Designing a minibinder against acyl carrier protein

The target, acyl carrier protein: MSDTVERVKKIIVEHLGVNADKVVEDASFIDDLGADSLDTVELVMAFEEEFGVEIPDEAAETIFTVGDAVKFIDKASA

The starting design, a 72-residue minibinder: SRPERRRRKRALLRRAIRVVKPGVSSPELKAYAAENMYRAYRTIDSVPELERKLEAIAAYVIEQQAILDALQ

In silico complex, binder last:
Amino acid sequence: MSDTVERVKKIIVEHLGVNADKVVEDASFIDDLGADSLDTVELVMAFEEEFGVEIPDEAAETIFTVGDAVKFIDKASA
Amino acid sequence: SRPERRRRKRALLRRAIRVVKPGVSSPELKAYAAENMYRAYRTIDSVPELERKLEAIAAYVIEQQAILDALQ
């Protein structure tokens, strides 16, 4: 399990207050984890802050699941 | 510096979301706010200009929610 995945999971649990067991890679922020559209913007900002990356509009619009976030962050951090 | 400016912009965006969340229940208005606030965050480099824009978006969706509530 990558360092990125664990750090992303911690941020999601902290911001959404969900059980860590629900934060699996194919989990949708909105459909599965109870996020609203404003929560997703908050999460994107938290990811930028944690990983020191900038997430452009186009990328943010394609991040629907935990796995989507991890893939973007890994690519941006490489 | 650019990293300091981005940090200040994130603080503004976070604050604007905090203002909107308790006052807006409509999923459509939340999506409108999210889209427009994030776009403003990404496109407006001036911290004071971003602050004014985020405040305008927040005020708009809160007012629209109040109108919706009054029609219910």
């Amino acid at each position: 399990m990558s360092d990125t995945v664990e750090r992303v999971k911690k941020i999601i649990v902290e911001h959404l207050g969900v059980n860590a067991d629900k934060v699996v890679e194919d989990a949708s922020f909105i459909d599965d984890l109870g996020a609203d559209s404003l929560d997703t913007v908050e999460l994107v900002m938290a990811f930028e802050e944690e990983f020191g990356v900038e997430i452009p509009d186009e990328a943010a619009e394609t991040i629907f699941t935990v796995g989507d976030a991890v893939k973007f962050i890994d690519k941006a951090s490489a | 510096s650019r990293p300091e400016r981005r940090r200040r912009k994130r603080a503004l965006l976070r604050r604007a979301i905090r203002v909107v969340k308790p006052g807006v229940s409509s999923p459509e208005l939340k999506a409108y706010a999210a889209e427009n606030m994030y776009r403003a965050y990404r496109t407006i480099d001036s911290v004071p200009e971003l602050e004014r824009k985020l405040e305008a978006i927040a005020a708009y969706v809160i007012e629209q929610q109040a109108i919706l509530d009054a029609l219910q």

The site on the target is a largely helical surface where the hydrophobic Leu38, Val41, Val44 and Met45 lie among acidic residues. Asp36, Asp39 and Glu42 cluster at one end, while Glu48, Glu49, Glu54, Asp57 and Glu61 border the rest. The binder faces this surface with its first two helices. The structures here are computed, and each mutation's effect is inferred from those predictions, with nothing measured.

The first variant changes the binder's Arg2 to Met and Arg10 to Glu, both in helix 1, and is predicted to stabilize the complex. Position 2 gives up a salt bridge to the target's Glu54. Arg10 lay against the target's Met45 and Glu49, whereas Glu10 puts a negative charge beside Glu49. The binder's Tyr41 also loses its hydrogen bond to the target's Glu48. These contacts do not explain the gain, but both mutations are carried forward.

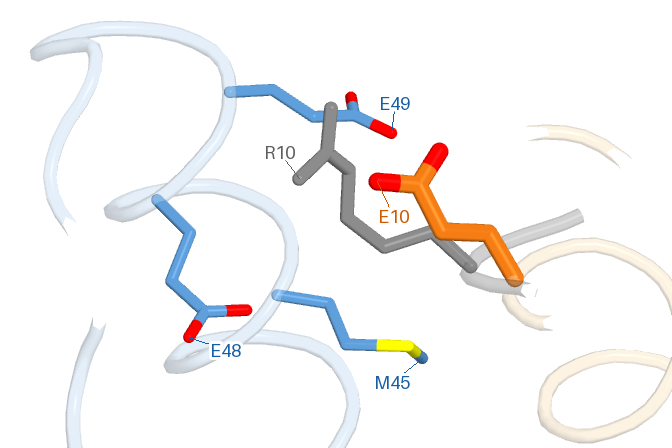
Arg10 to Glu beside the target's Met45, Glu48 and Glu49, with the old side chain gray, the new one orange and target residues blue. In every panel, a dashed line is a polar contact in that particular model; a bond that most other predictions lack is treated as absent in the text.

Changing Glu10 to Leu and, in helix 2, Glu35 to Tyr is predicted to destabilize the complex greatly. Both glutamates sat near like charges, the target's Glu49 and Glu61 respectively. Tyr35 only grazes Glu61, and Leu10 settles on the target's Met45 as the binder's Arg14 leaves it. That displacement may outweigh any relief from repulsion. Neither mutation is kept.

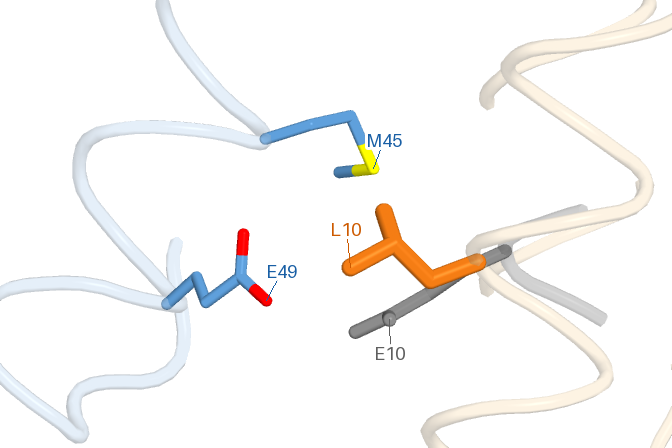
Glu10 to Leu, with the target's Met45 and Glu49.

The next variant combines Lys21 to Leu, Arg39 to Met and Arg42 to Tyr, and the prediction is a large destabilization. Lys21, in helix 1, paired with the target's Asp36 and Asp39. In helix 2, Arg39 paired with the target's Asp57 and Glu61, and Arg42 with its Glu48 and Glu54. The variant cannot be placed reliably, so its contacts are unknown, but neutral side chains cannot make those salt bridges. It is set aside.

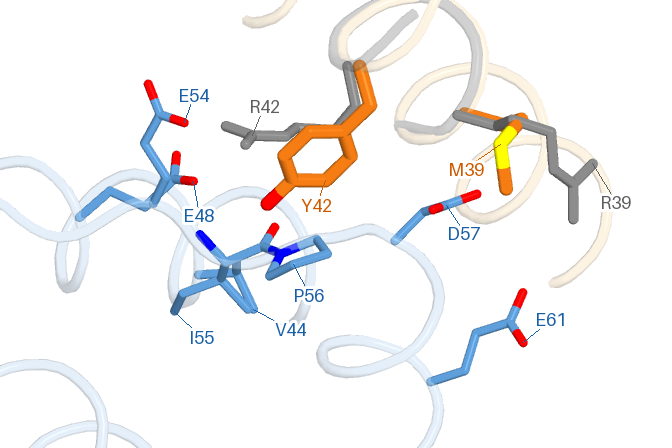
Arg42 to Tyr and Arg39 to Met, overlaid on the earlier pose near the target's Glu48, Glu54, Asp57 and Glu61.

Arg14 to Asp with Ile17 to Phe, both in helix 1, is predicted to be strongly destabilizing. Phe17 meets the same target residues as isoleucine did: Leu38, Val41 and Glu42. Arg14, however, touched the target's Met45 and paired with its Glu49, while Asp14 sits near the like charge of its Glu42. The charge reversal is a plausible cause, though the bulkier ring may contribute. Both are dropped.

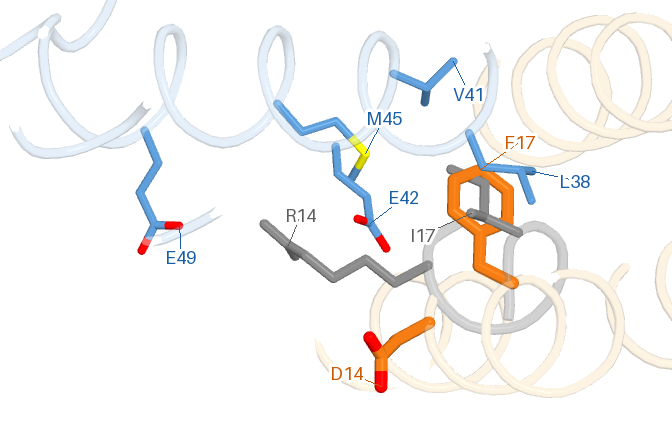
Ile17 to Phe and Arg14 to Asp, with the target's Leu38, Val41, Glu42, Met45 and Glu49.

With Ile17 to Leu and Lys30 to Arg, the complex is predicted to become far less stable. Of isoleucine's three target partners, Leu17 retains only Val41. Arg30, in helix 2, preserves lysine's salt bridge to the target's Asp36, while the binder's Lys21 shifts from that aspartate to the target's Glu42. Isoleucine's branching may suit this spot better, although neither mutation is tested alone. Even conservative swaps can be costly, and these are discarded.

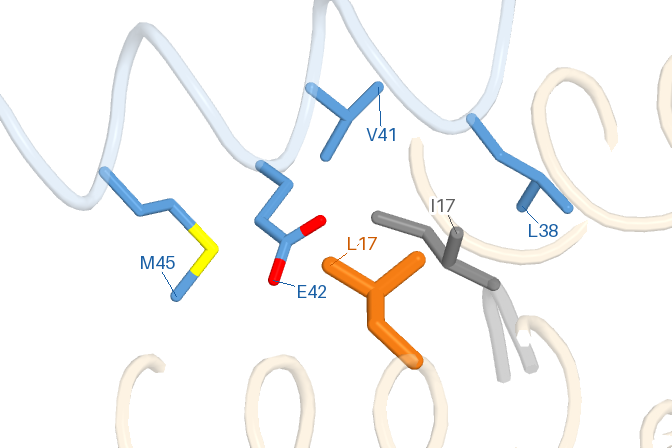
Ile17 to Leu, with the target's Leu38, Val41, Glu42 and Met45.

In helix 2, Ala31 to Leu and Glu35 to Lys are together predicted to stabilize the complex. Alanine scarcely reached the target's Ser37, and the longer leucine rests against it. Lys35 makes little contact with the target's Glu61, but removes the negative charge that faced it. Added packing, reduced repulsion or both could account for the gain, and this becomes the best design so far.

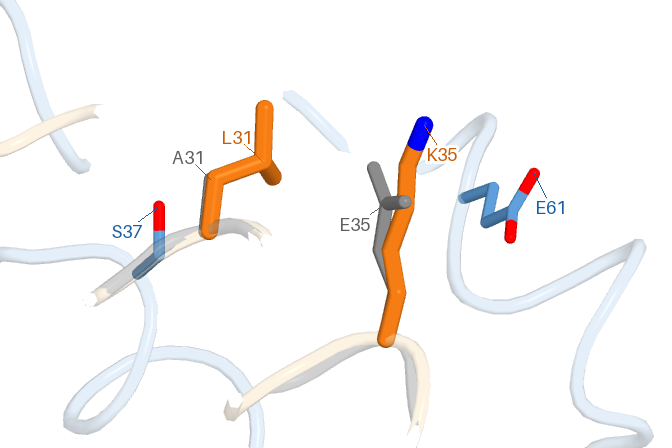
Glu35 to Lys and Ala31 to Leu, with the target's Ser37 and Glu61.

Mutating Ile17 to Arg and Val20 to Ser is predicted to destabilize the complex severely. Both original residues lay on the target's Leu38, and Ile17 also covered its Val41 and Glu42. No dependable pose emerges, but charged and polar replacements probably make a poor cover for this largely hydrophobic patch. The originals stay.

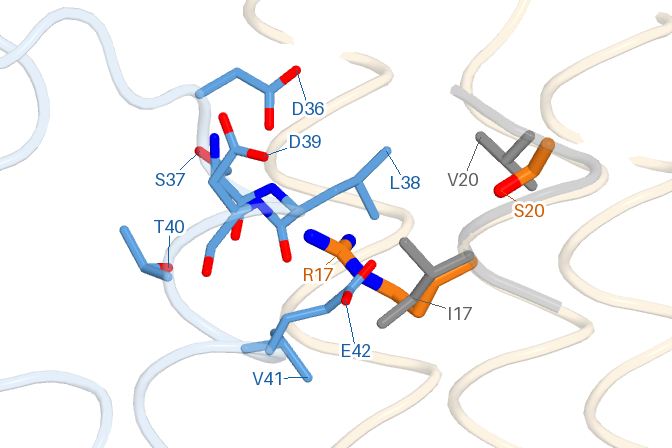
Ile17 to Arg and Val20 to Ser, overlaid on the earlier pose near the target's Leu38, Val41 and Glu42.

Lys21 to Trp, Lys30 to Phe and Ala34 to Asn bring a large predicted loss of stability. Both lysines formed salt bridges with the target's Asp36, and the small Ala34 fitted against its Ser37 and Leu38. The new arrangement is too uncertain to read, though lost charge and added bulk are both reasonable suspects. None is retained.

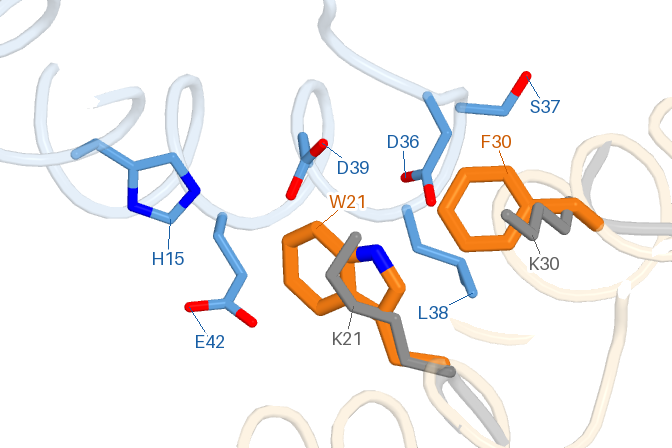
Lys21 to Trp and Lys30 to Phe, overlaid on the earlier pose near the target's Asp36, Ser37, Leu38 and Asp39.

Another variant pairs Leu13 to Asn with Arg42 to Tyr and is predicted to destabilize the complex sharply. It too lacks a trustworthy pose. Leu13, in helix 1, covered the target's Val41 and Met45, a job for which polar asparagine seems ill suited. Tyr42 has now appeared in two such variants, always with other mutations, so its own role is unresolved. The best design so far stands.

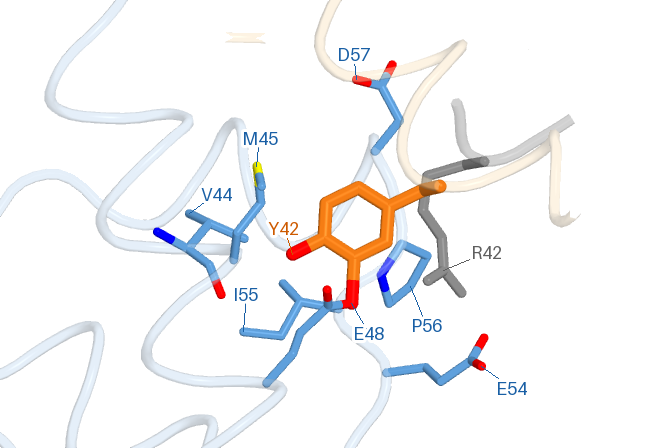
Arg42 to Tyr, with the target's Glu48, Glu54, Ile55, Pro56 and Asp57.

Lys21 to Arg, Leu31 to Ala and Tyr41 to Arg leave predicted stability about the same. Arg21 adds the target's Glu42 to lysine's salt bridges, and Arg41 reaches the target's Met45 and pairs with its Glu48, which tyrosine only brushed. Meanwhile Ala31 draws back from the target's Ser37, and the binder's Val20 and Arg42 lose the target's Leu38 and Glu48 respectively. Gains and losses may cancel, and the variant is not adopted.

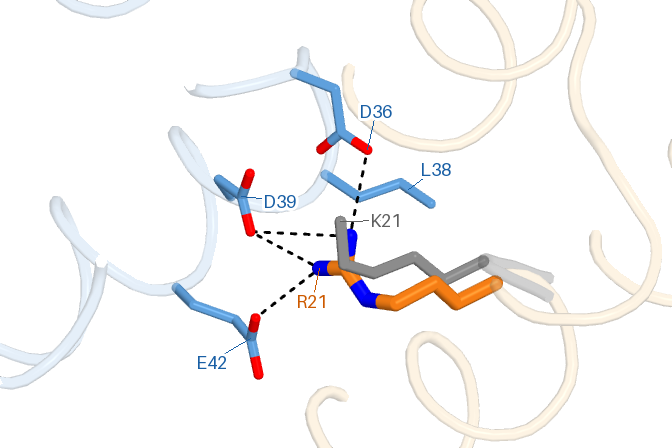
Lys21 to Arg, with the target's Asp36, Leu38, Asp39 and Glu42.

Lys35 to His with Arg42 to Asn is predicted to destabilize the complex. His35 gains a hydrogen bond to the target's Glu61, but Asn42 trades salt bridges to the target's Glu48 and Glu54 for glancing contact with its Ile55, Pro56 and Asp57. The new bond apparently does not make up the difference, and the pair is left behind.

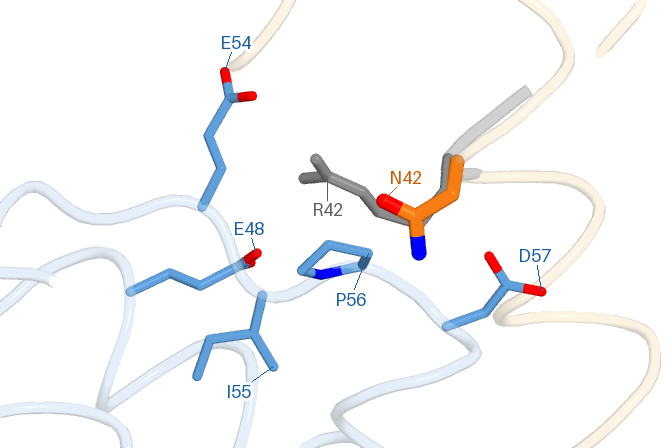
Arg42 to Asn, with the target's Glu48, Glu54, Ile55, Pro56 and Asp57.

For Glu10 to Trp and Leu31 to Ser, the prediction is a much less stable complex. Where glutamate hardly met the target's Met45, Trp10 lies across Met45 and Glu49 and hydrogen bonds to the methionine's backbone. The binder's Arg14 loses both of those partners, its Leu13 loses the target's Val41, and Ser31 only skims the target's Ser37. As with leucine, a hydrophobic residue at position 10 may gain contacts at its neighbors' expense. Neither mutation goes forward.

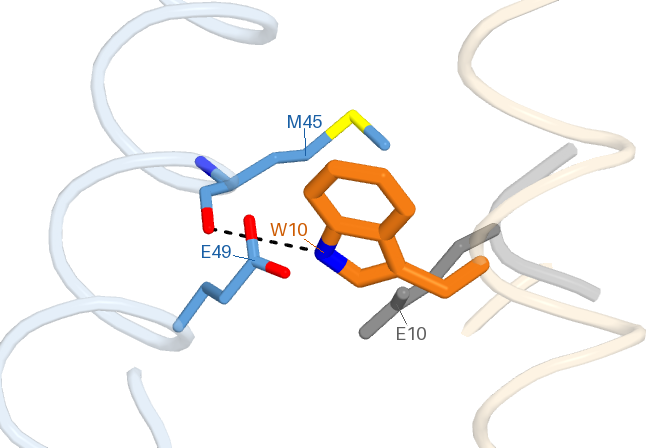
Glu10 to Trp, with the target's Met45 and Glu49.

Changing Lys21 to Glu and Arg42 to Val is predicted to destabilize the complex. Glu21 still touches the target's Leu38 but now presents a like charge to its Asp36 and Asp39. Val42 forfeits arginine's salt bridges and makes only faint contact with the target's Ile55 and Asp57. Poorer charge pairing at both ends of the site is the likely reason, and the variant is dropped.

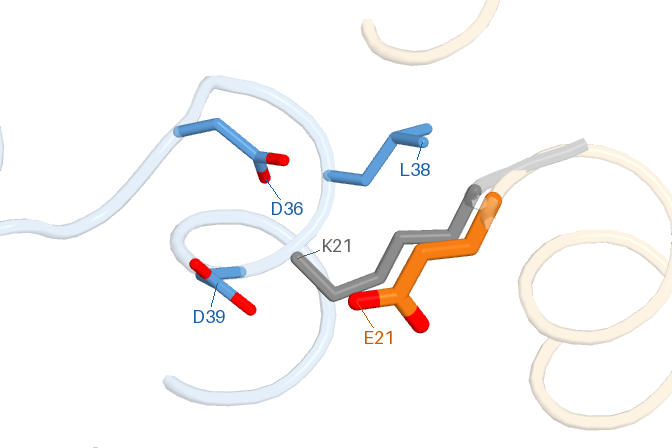
Lys21 to Glu, with the target's Asp36, Leu38 and Asp39.

Glu10 to Arg, Lys21 to Arg and Arg42 to Ser are together predicted to stabilize the complex. The restored Arg10 rests on the target's Met45 and pairs with its Glu48 and Glu49, while Arg21 again adds the target's Glu42. Ser42 gives up arginine's salt bridges but hydrogen bonds to the backbone of the target's Asp57, which asparagine and valine did not. The binder's Arg6 and Tyr41 gain hydrogen bonds, although its Ile17, Val20 and Ala34 slip off the target's Leu38. No single mutation can take the credit, and all three enter the best design so far.

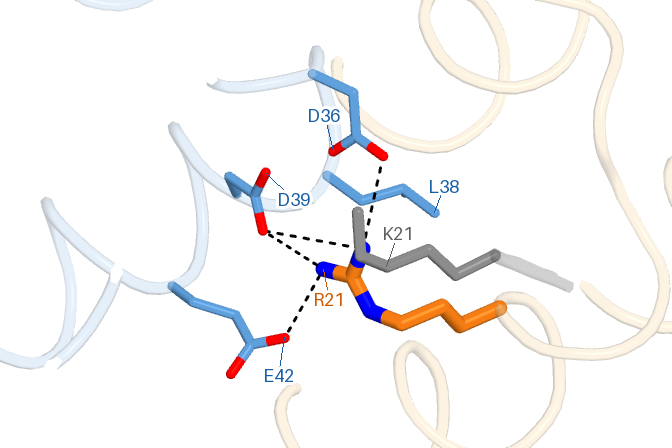
Lys21 to Arg among the target's Asp36, Leu38, Asp39 and Glu42.

With Pro22 to Gly and Ser42 to Thr, predicted stability is essentially unchanged. Position 22 has no lasting target contact in either form. Thr42 lacks serine's backbone hydrogen bond but sits against the target's Pro56 and Asp57, perhaps an even exchange. Neither mutation is taken up.

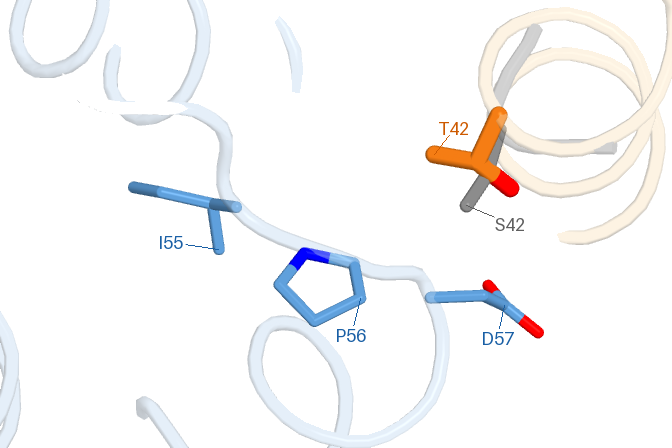
Ser42 to Thr, with the target's Ile55, Pro56 and Asp57.

Arg6 to Tyr with Ala34 to Leu is predicted to destabilize the complex greatly. Arg6 tied helix 1 to the target's Glu48, Glu54 and Ile55 backbone, and Ala34 sat against the target's Ser37. Without a reliable pose, lost salt bridges and crowding by leucine remain only possible explanations. This variant is also discarded.

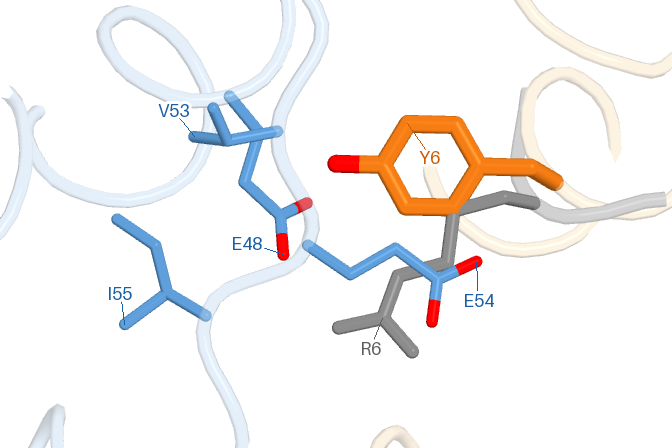
Arg6 to Tyr, overlaid on the earlier pose near the target's Glu48, Val53, Glu54 and Ile55.

The best design overall differs from the start by Arg2 to Met, Lys21 to Arg, Ala31 to Leu, Glu35 to Lys and Arg42 to Ser. Its interface is modelled with confidence, and its complex is predicted to be far more stable than the starting one.

Its sequence: SMPERRRRKRALLRRAIRVVRPGVSSPELKLYAAKNMYRAYSTIDSVPELERKLEAIAAYVIEQQAILDALQ

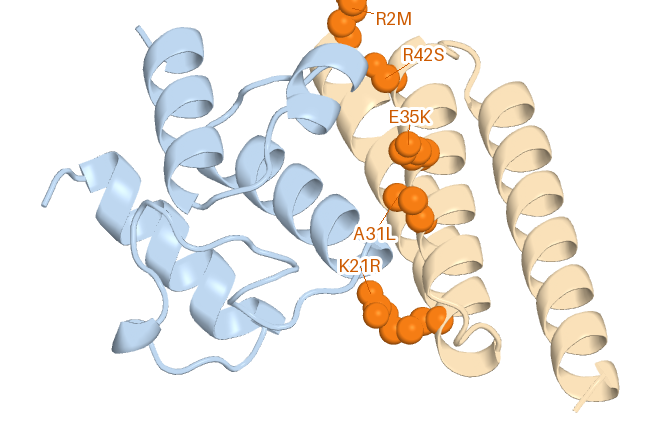
The final complex, with the target pale blue, the binder pale orange and side chains that differ from the start as orange spheres.

Against this target, the predictions favor a hydrophobic center bordered by positive charge. In the center, the binder's Leu13 and Ile17 cover the target's Val41 and Met45, and its Tyr38, never varied, spans the target's Val41, Val44 and Ala60. Around them, the binder's Arg6, Arg10 and Arg14 engage the target's Glu48, Glu49 and Glu54. At the other end, binder positions 21 and 30 suit basic side chains facing the target's Asp36 region, and the binder's Arg39 pairs with the target's Asp57.

Along helix 2, the favored design has leucine at 31, a small residue at 34, lysine in place of an acid at 35, and Tyr41 hydrogen bonding to the target's Glu48. Position 42 accepts arginine, or serine or threonine when 10 and 21 are arginines. Because mutations always came in groups, the warnings are tentative. The predictions disfavor acidic residues at 14 and 21, polar residues at 13, 17 and 20, reshaping Ile17, enlarging Ala34, and hydrophobic or aromatic side chains at 6, 10, 21, 30, 39 and 42.